The target is a Tse2 ADP-ribosyltransferase toxin domain-containing protein from Cyanobacteriota: MKKTPVDLYRRGSANSPKMDNVRPNKDVAVYENNDELWVMETVGGESPGGISTFSKLGKGKNWWKLDANTEIPVEVELINDHSYHWLWKPRHNMPLSKYKAALTSIANSFKKVS

The starting binder is a nanobody: EVQLVESGGGLVQPGRSLTLSCAASGFTVSDYTMGWYRQAPGKQRELVAAIKGDSTNVADSVKGRFTISRDNAKNSIYLQMNSLRPEDTALYYCARFERSSSEPSSIVWGQGTQVTVSS

This is the structural model for those sequences.
Amino acid sequence: MKKTPVDLYRRGSANSPKMDNVRPNKDVAVYENNDELWVMETVGGESPGGISTFSKLGKGKNWWKLDANTEIPVEVELINDHSYHWLWKPRHNMPLSKYKAALTSIANSFKKVS
Amino acid sequence: EVQLVESGGGLVQPGRSLTLSCAASGFTVSDYTMGWYRQAPGKQRELVAAIKGDSTNVADSVKGRFTISRDNAKNSIYLQMNSLRPEDTALYYCARFERSSSEPSSIVWGQGTQVTVSS
């Protein structure tokens, strides 16, 4: 099982790291398949290519932390694509609901730190 | 100025083939993930194919029928569409993905080229 190599941070709301707030064609590229939306696996480092996290805590409130050594869901690949930016890229084409479910599972492991 | 200019659309019969072209200016296509989107009336715009470097991917509905390619010398990408079906009828857009952003950002779009598959 692959695990996160560093602490990761994401700015969300007061109540959520918003890992599962995945917007079609803004956070991920989508297409229709069998009357539902699917995400297309694209090369990482380009928007829309996945949900973002950072290995540095940012300024302001509503930052959430995921500790290092957290299991990475099999549906996604975690890529350090530049500097402190860490992208949660879909590993394959899949239903948008499946990608969101994987991110929901990891969102439960975040804790608010600001 | 960044521009994407699509061409090659038209009216074709089911089962036939068509090649779309997208000429890019103001940037180098090989530096970005590039793609073809399509939008049929009343439907959401959808990614059909994408290319970065030597890697490509396509939507499941066109797998085995559509192929994306790039010509670096012409700073262009192409969509080869084989075995066309009426459900492929749409306005097709060339797109450049935004590079290395922590903010959601708009894709750079062309104006689109119409493909109509009808008897």

The site spans strands and loops. The nanobody's framework pairs with the target strand around V30 and Y31, while its CDR loops gather around the target loop from M40 to P48. Numbering runs sequentially along each chain, without an antibody scheme. None of these binders has been made or assayed; all structures and outcomes are computed.

## S100->G

What happens when S100->G removes a side chain from CDR3? The substitution is predicted to be neutral, so the starting design remains the baseline, our best so far. Serine's backbone hydrogen bond to target G45 gives way to glancing contacts, suggesting that this bond is dispensable.

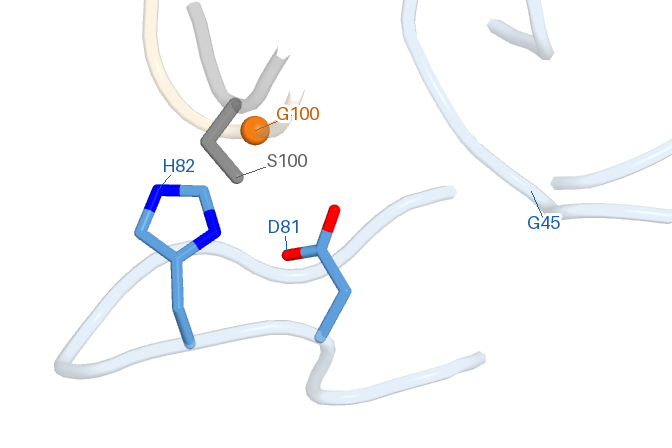
S100->G, with the old side chain in gray, the new residue in orange and target G45, D81 and H82 in blue. Each close-up shows one of several predicted models, with close polar atoms joined by dashes; the text follows the consensus of the predictions, so the two can differ.

## F97->V

How does F97->V, also in CDR3, fare? It underperforms badly in silico and is dropped. Phenylalanine rests against target A29, T42, E46, S47 and P48, whereas the valine mutant cannot be placed reliably. Valine is probably too small to cover that patch.

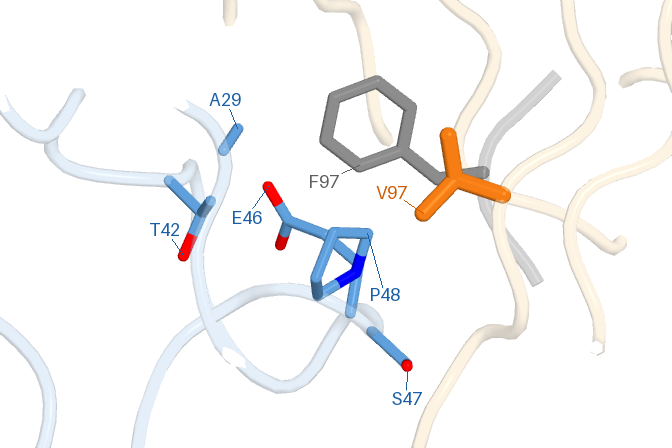
F97->V beside target A29, T42, E46, S47 and P48.

## T33->L

Does T33->L suit CDR1? It is expected to reduce affinity, so threonine stays. Threonine touches target E46 and hydrogen-bonds to it. Leucine lies against target T42 and E46 but cannot form that bond, which likely makes it a poorer neighbor for a carboxylate.

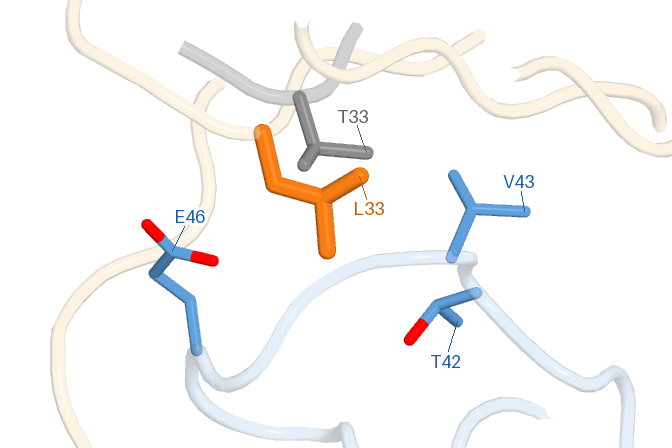
T33->L beside target T42, V43 and E46.

## V58->L

What does V58->L do in CDR2? This mutant comes out level in the prediction, and the baseline stands. Both residues bond to target N93 through their backbone, which may be why the extra carbon matters little.

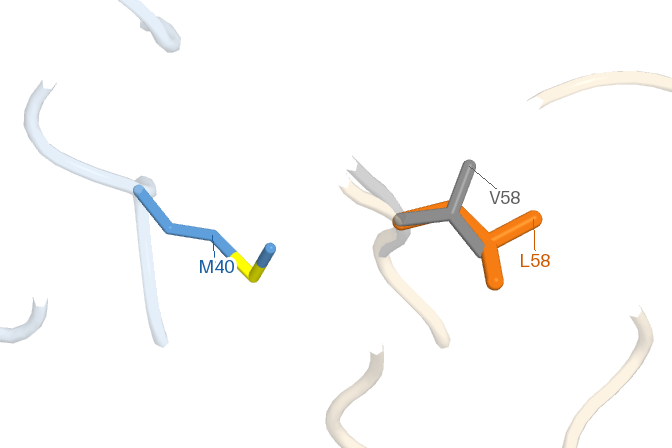
V58->L near target M40.

## T33->N and P104->Q

What about two amides, T33->N and P104->Q? The pair is predicted to be deleterious and is set aside. Asparagine still touches target E46, but its hydrogen bond goes to the backbone of target V43. Glutamine gives up proline's contact with target R23 and finds no lasting partner. Either substitution could be responsible.

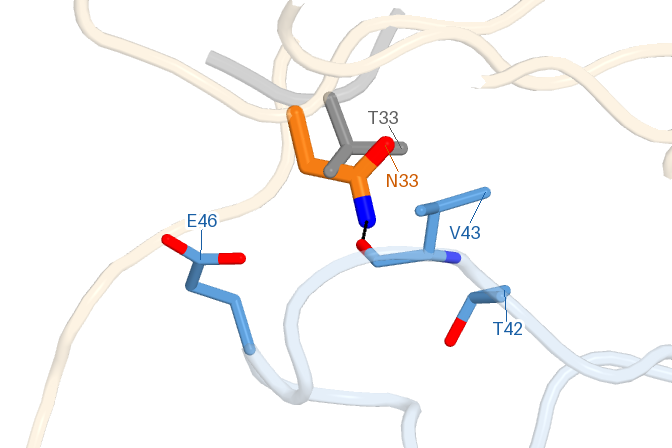
T33->N beside target T42, V43 and E46.

## A59->L

How does CDR2 respond to A59->L? The mutant comes out far behind in the prediction, and alanine stays. Its methyl group sits against target Y31, while leucine leaves the binder without a dependable placement. There may be no room here for a larger side chain.

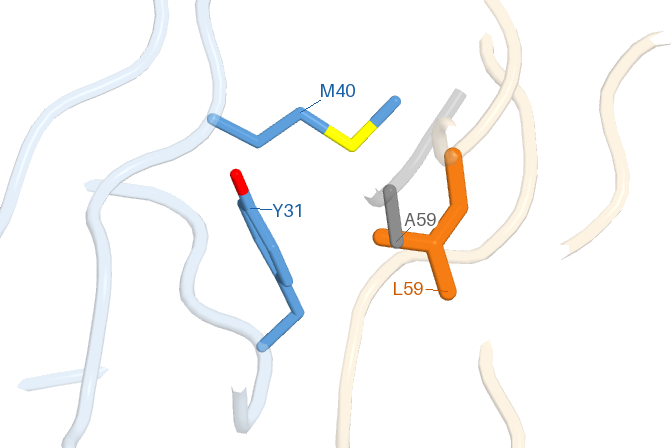
A59->L near target Y31 and M40.

## V58->Y

What does an aromatic ring bring in V58->Y? It outperforms in silico and joins the baseline. The backbone bond to target N93 persists, and nearby binder D60 gains packing and a hydrogen bond with target N33. Tyrosine adds no contact of its own, so its effect may be indirect, through the position of this segment.

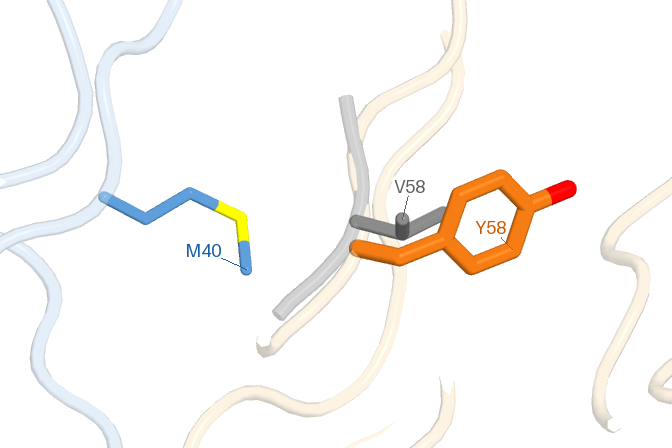
V58->Y near target M40.

## S102->V

With binder Y58 in place, does S102->V matter in CDR3? No real change in affinity is expected, and it is not kept. Serine's contact with target F54 is replaced by a light brush against target H82. Binder K52 gains a salt bridge to target E46 while binder F97 loses some packing, changes that may offset each other.

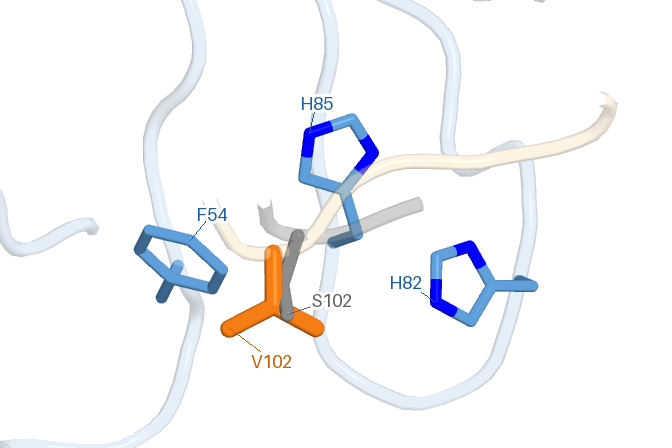
S102->V near target F54, H82 and H85.

## T33->L and S100->G

How do T33->L and S100->G behave together? They underperform in silico, leaving the baseline as it is. Leucine again forfeits the hydrogen bond to target E46, and glycine loses serine's bonds to target G45 and D81. The earlier single mutants point to leucine as the likelier cause.

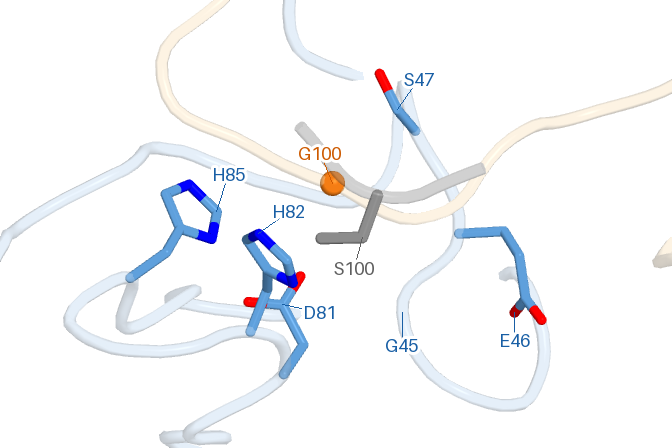
S100->G among target G45, E46, S47, D81, H82 and H85.

## S105->Y

What follows from adding bulk to CDR3 with S105->Y? The prediction is a tie, so serine stays. It bonds to the backbone of target N25 and K26 and rests on target S47, whereas tyrosine only grazes the latter two. A new salt bridge from binder K52 to target E46 may compensate.

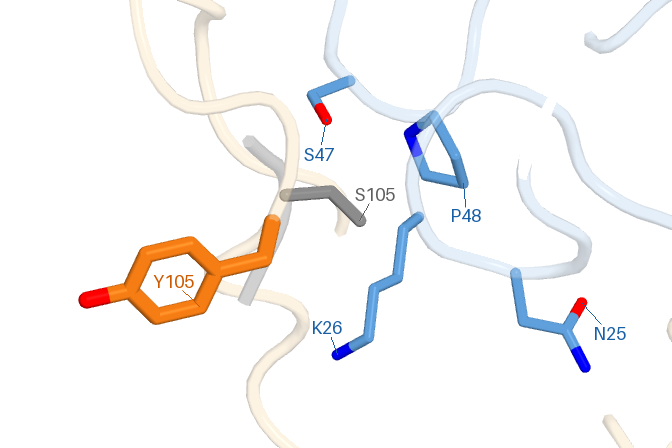
S105->Y near target N25, K26, S47 and P48.

## T33->R

What does a positive charge do in T33->R? It is expected to enhance affinity, and this mutant becomes the baseline. Where threonine offers target E46 a hydrogen bond, arginine forms a salt bridge. It also lies along target V43 and bonds to the backbone of target E41. Its reach and charge seem well matched to this acidic loop, offering an ion pair that neither leucine nor asparagine can.

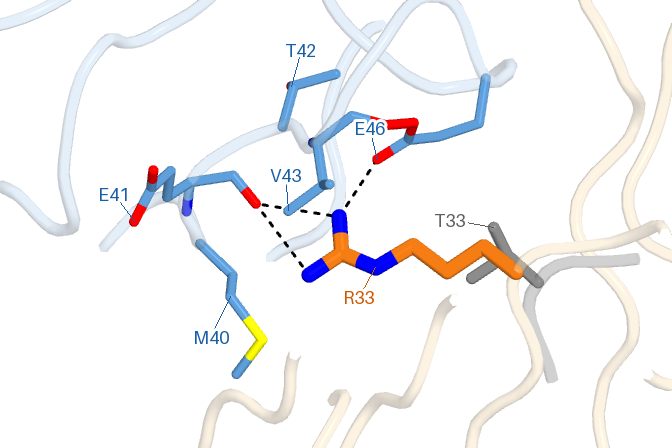
T33->R beside target M40, E41, T42, V43 and E46.

## S102->D and I107->P

How does CDR3 take S102->D together with I107->P? The pair is predicted to be beneficial, and both enter the baseline. Serine at this stage only skims target H82, while aspartate settles against target F54. Proline keeps isoleucine's contact with target P48, and its ring may steady the loop. Elsewhere, binder Q44, K52 and S105 gain contacts with target V30, G44 and S47, respectively. Neither substitution can be credited alone.

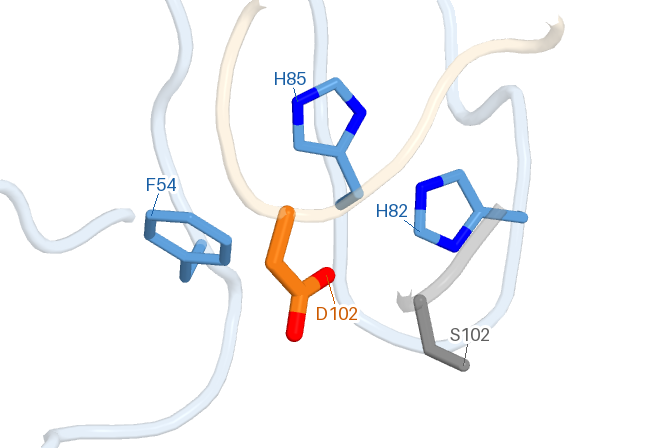
S102->D near target F54, H82 and H85, with the old binder laid onto the new pose.

## S100->R

Does a long, charged side chain change things in S100->R? The mutant performs about as well as the baseline in silico and is not adopted. Arginine trades serine's hydrogen bonds with target G45 and D81 for packing against target H82. This position appears to tolerate very different sizes.

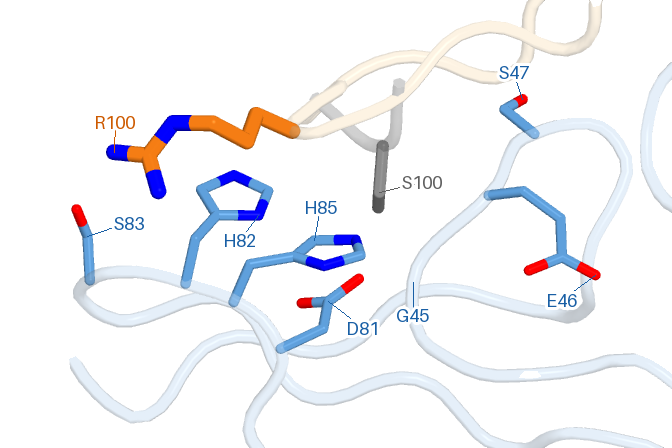
S100->R among target G45, E46, S47, D81, H82, S83 and H85.

## P107->V

What is the effect of P107->V? It comes out behind in the prediction, so proline remains. Valine still meets target P48, but binder Q44, K52 and S101 lose contacts with target V30, G44 and H85. Since isoleucine, valine and proline all reach the same partner, proline's advantage over valine probably lies in shaping the backbone.

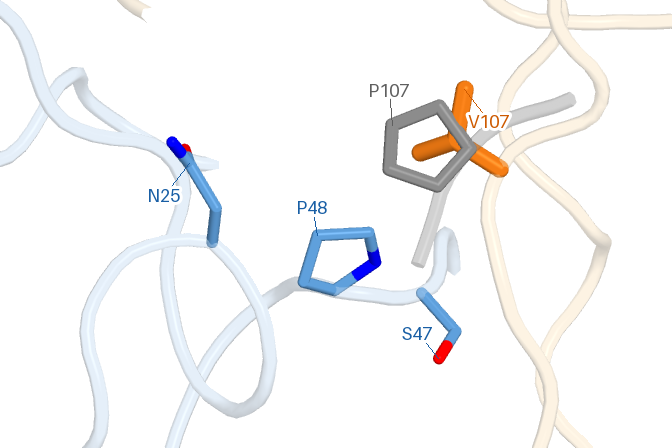
P107->V near target N25, S47 and P48.

## S101->F

Where does S101->F leave the design? Affinity is expected to fall, and the baseline holds. The backbone bond to target H85 survives, but the ring finds nothing new to rest on. Binder R33 loses its packing with target V43, and binder N57 its bond to target N93. The local contacts do not explain these losses.

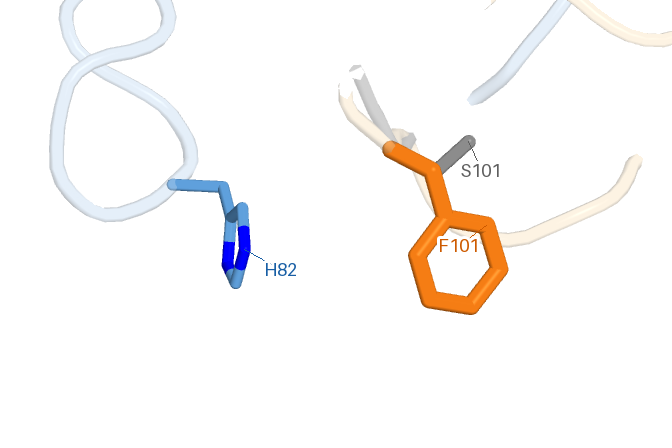
S101->F near target H82.

## S100->G and S106->P

What comes of pairing S100->G with S106->P? Together they are predicted to be neutral, and neither is kept. Glycine exchanges bonds with target G45 and D81 for a backbone bond to target H82. Proline loses serine's bond to the backbone of target N25 and makes only faint contacts. These serine bonds seem replaceable, at least in combination.

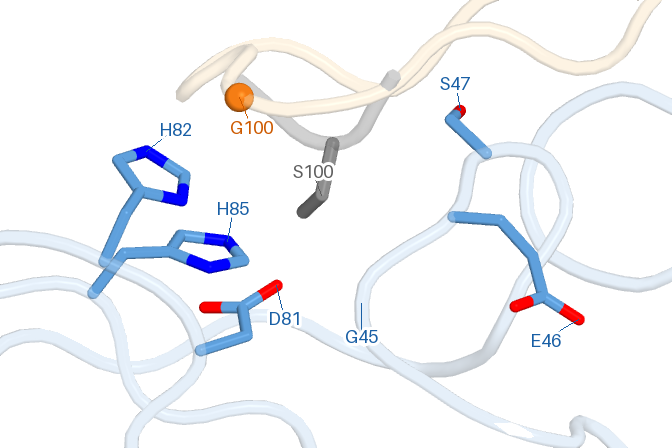
S100->G among target G45, E46, S47, D81, H82 and H85.

## What the predictions favor

The best design carries T33->R, V58->Y, S102->D and I107->P. It comes out far ahead of the start in the prediction, with a confidently modelled interface.

Its sequence is: EVQLVESGGGLVQPGRSLTLSCAASGFTVSDYRMGWYRQAPGKQRELVAAIKGDSTNYADSVKGRFTISRDNAKNSIYLQMNSLRPEDTALYYCARFERSSDEPSSPVWGQGTQVTVSS

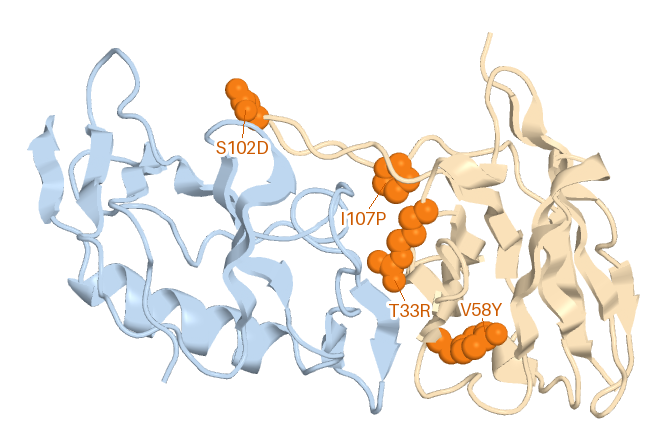
The final complex, with the target in pale blue, the binder in pale orange and the side chains that differ from the start as orange spheres.

In the model, the binder's framework supplies much of the interface. Binder L47 pairs its backbone with target V30, binder K43 forms a salt bridge with target E32, and binder E46 and D60 rest against target Y31, though no mutant probes these positions.

Among the binder positions that do vary, the predictions favor a large aromatic at 97, a small side chain at 59 against target Y31, and a long, positive one at 33 facing target E46. They also prefer tyrosine at 58 and proline at 107, accompanied by aspartate at 102, whose separate contribution is unknown. Positions 100 and 105 look tolerant of the substitutions tried.

The predictions argue against shrinking binder F97, enlarging binder A59, placing leucine at 33 beside the target's carboxylate, or putting phenylalanine at 101 or valine at 107.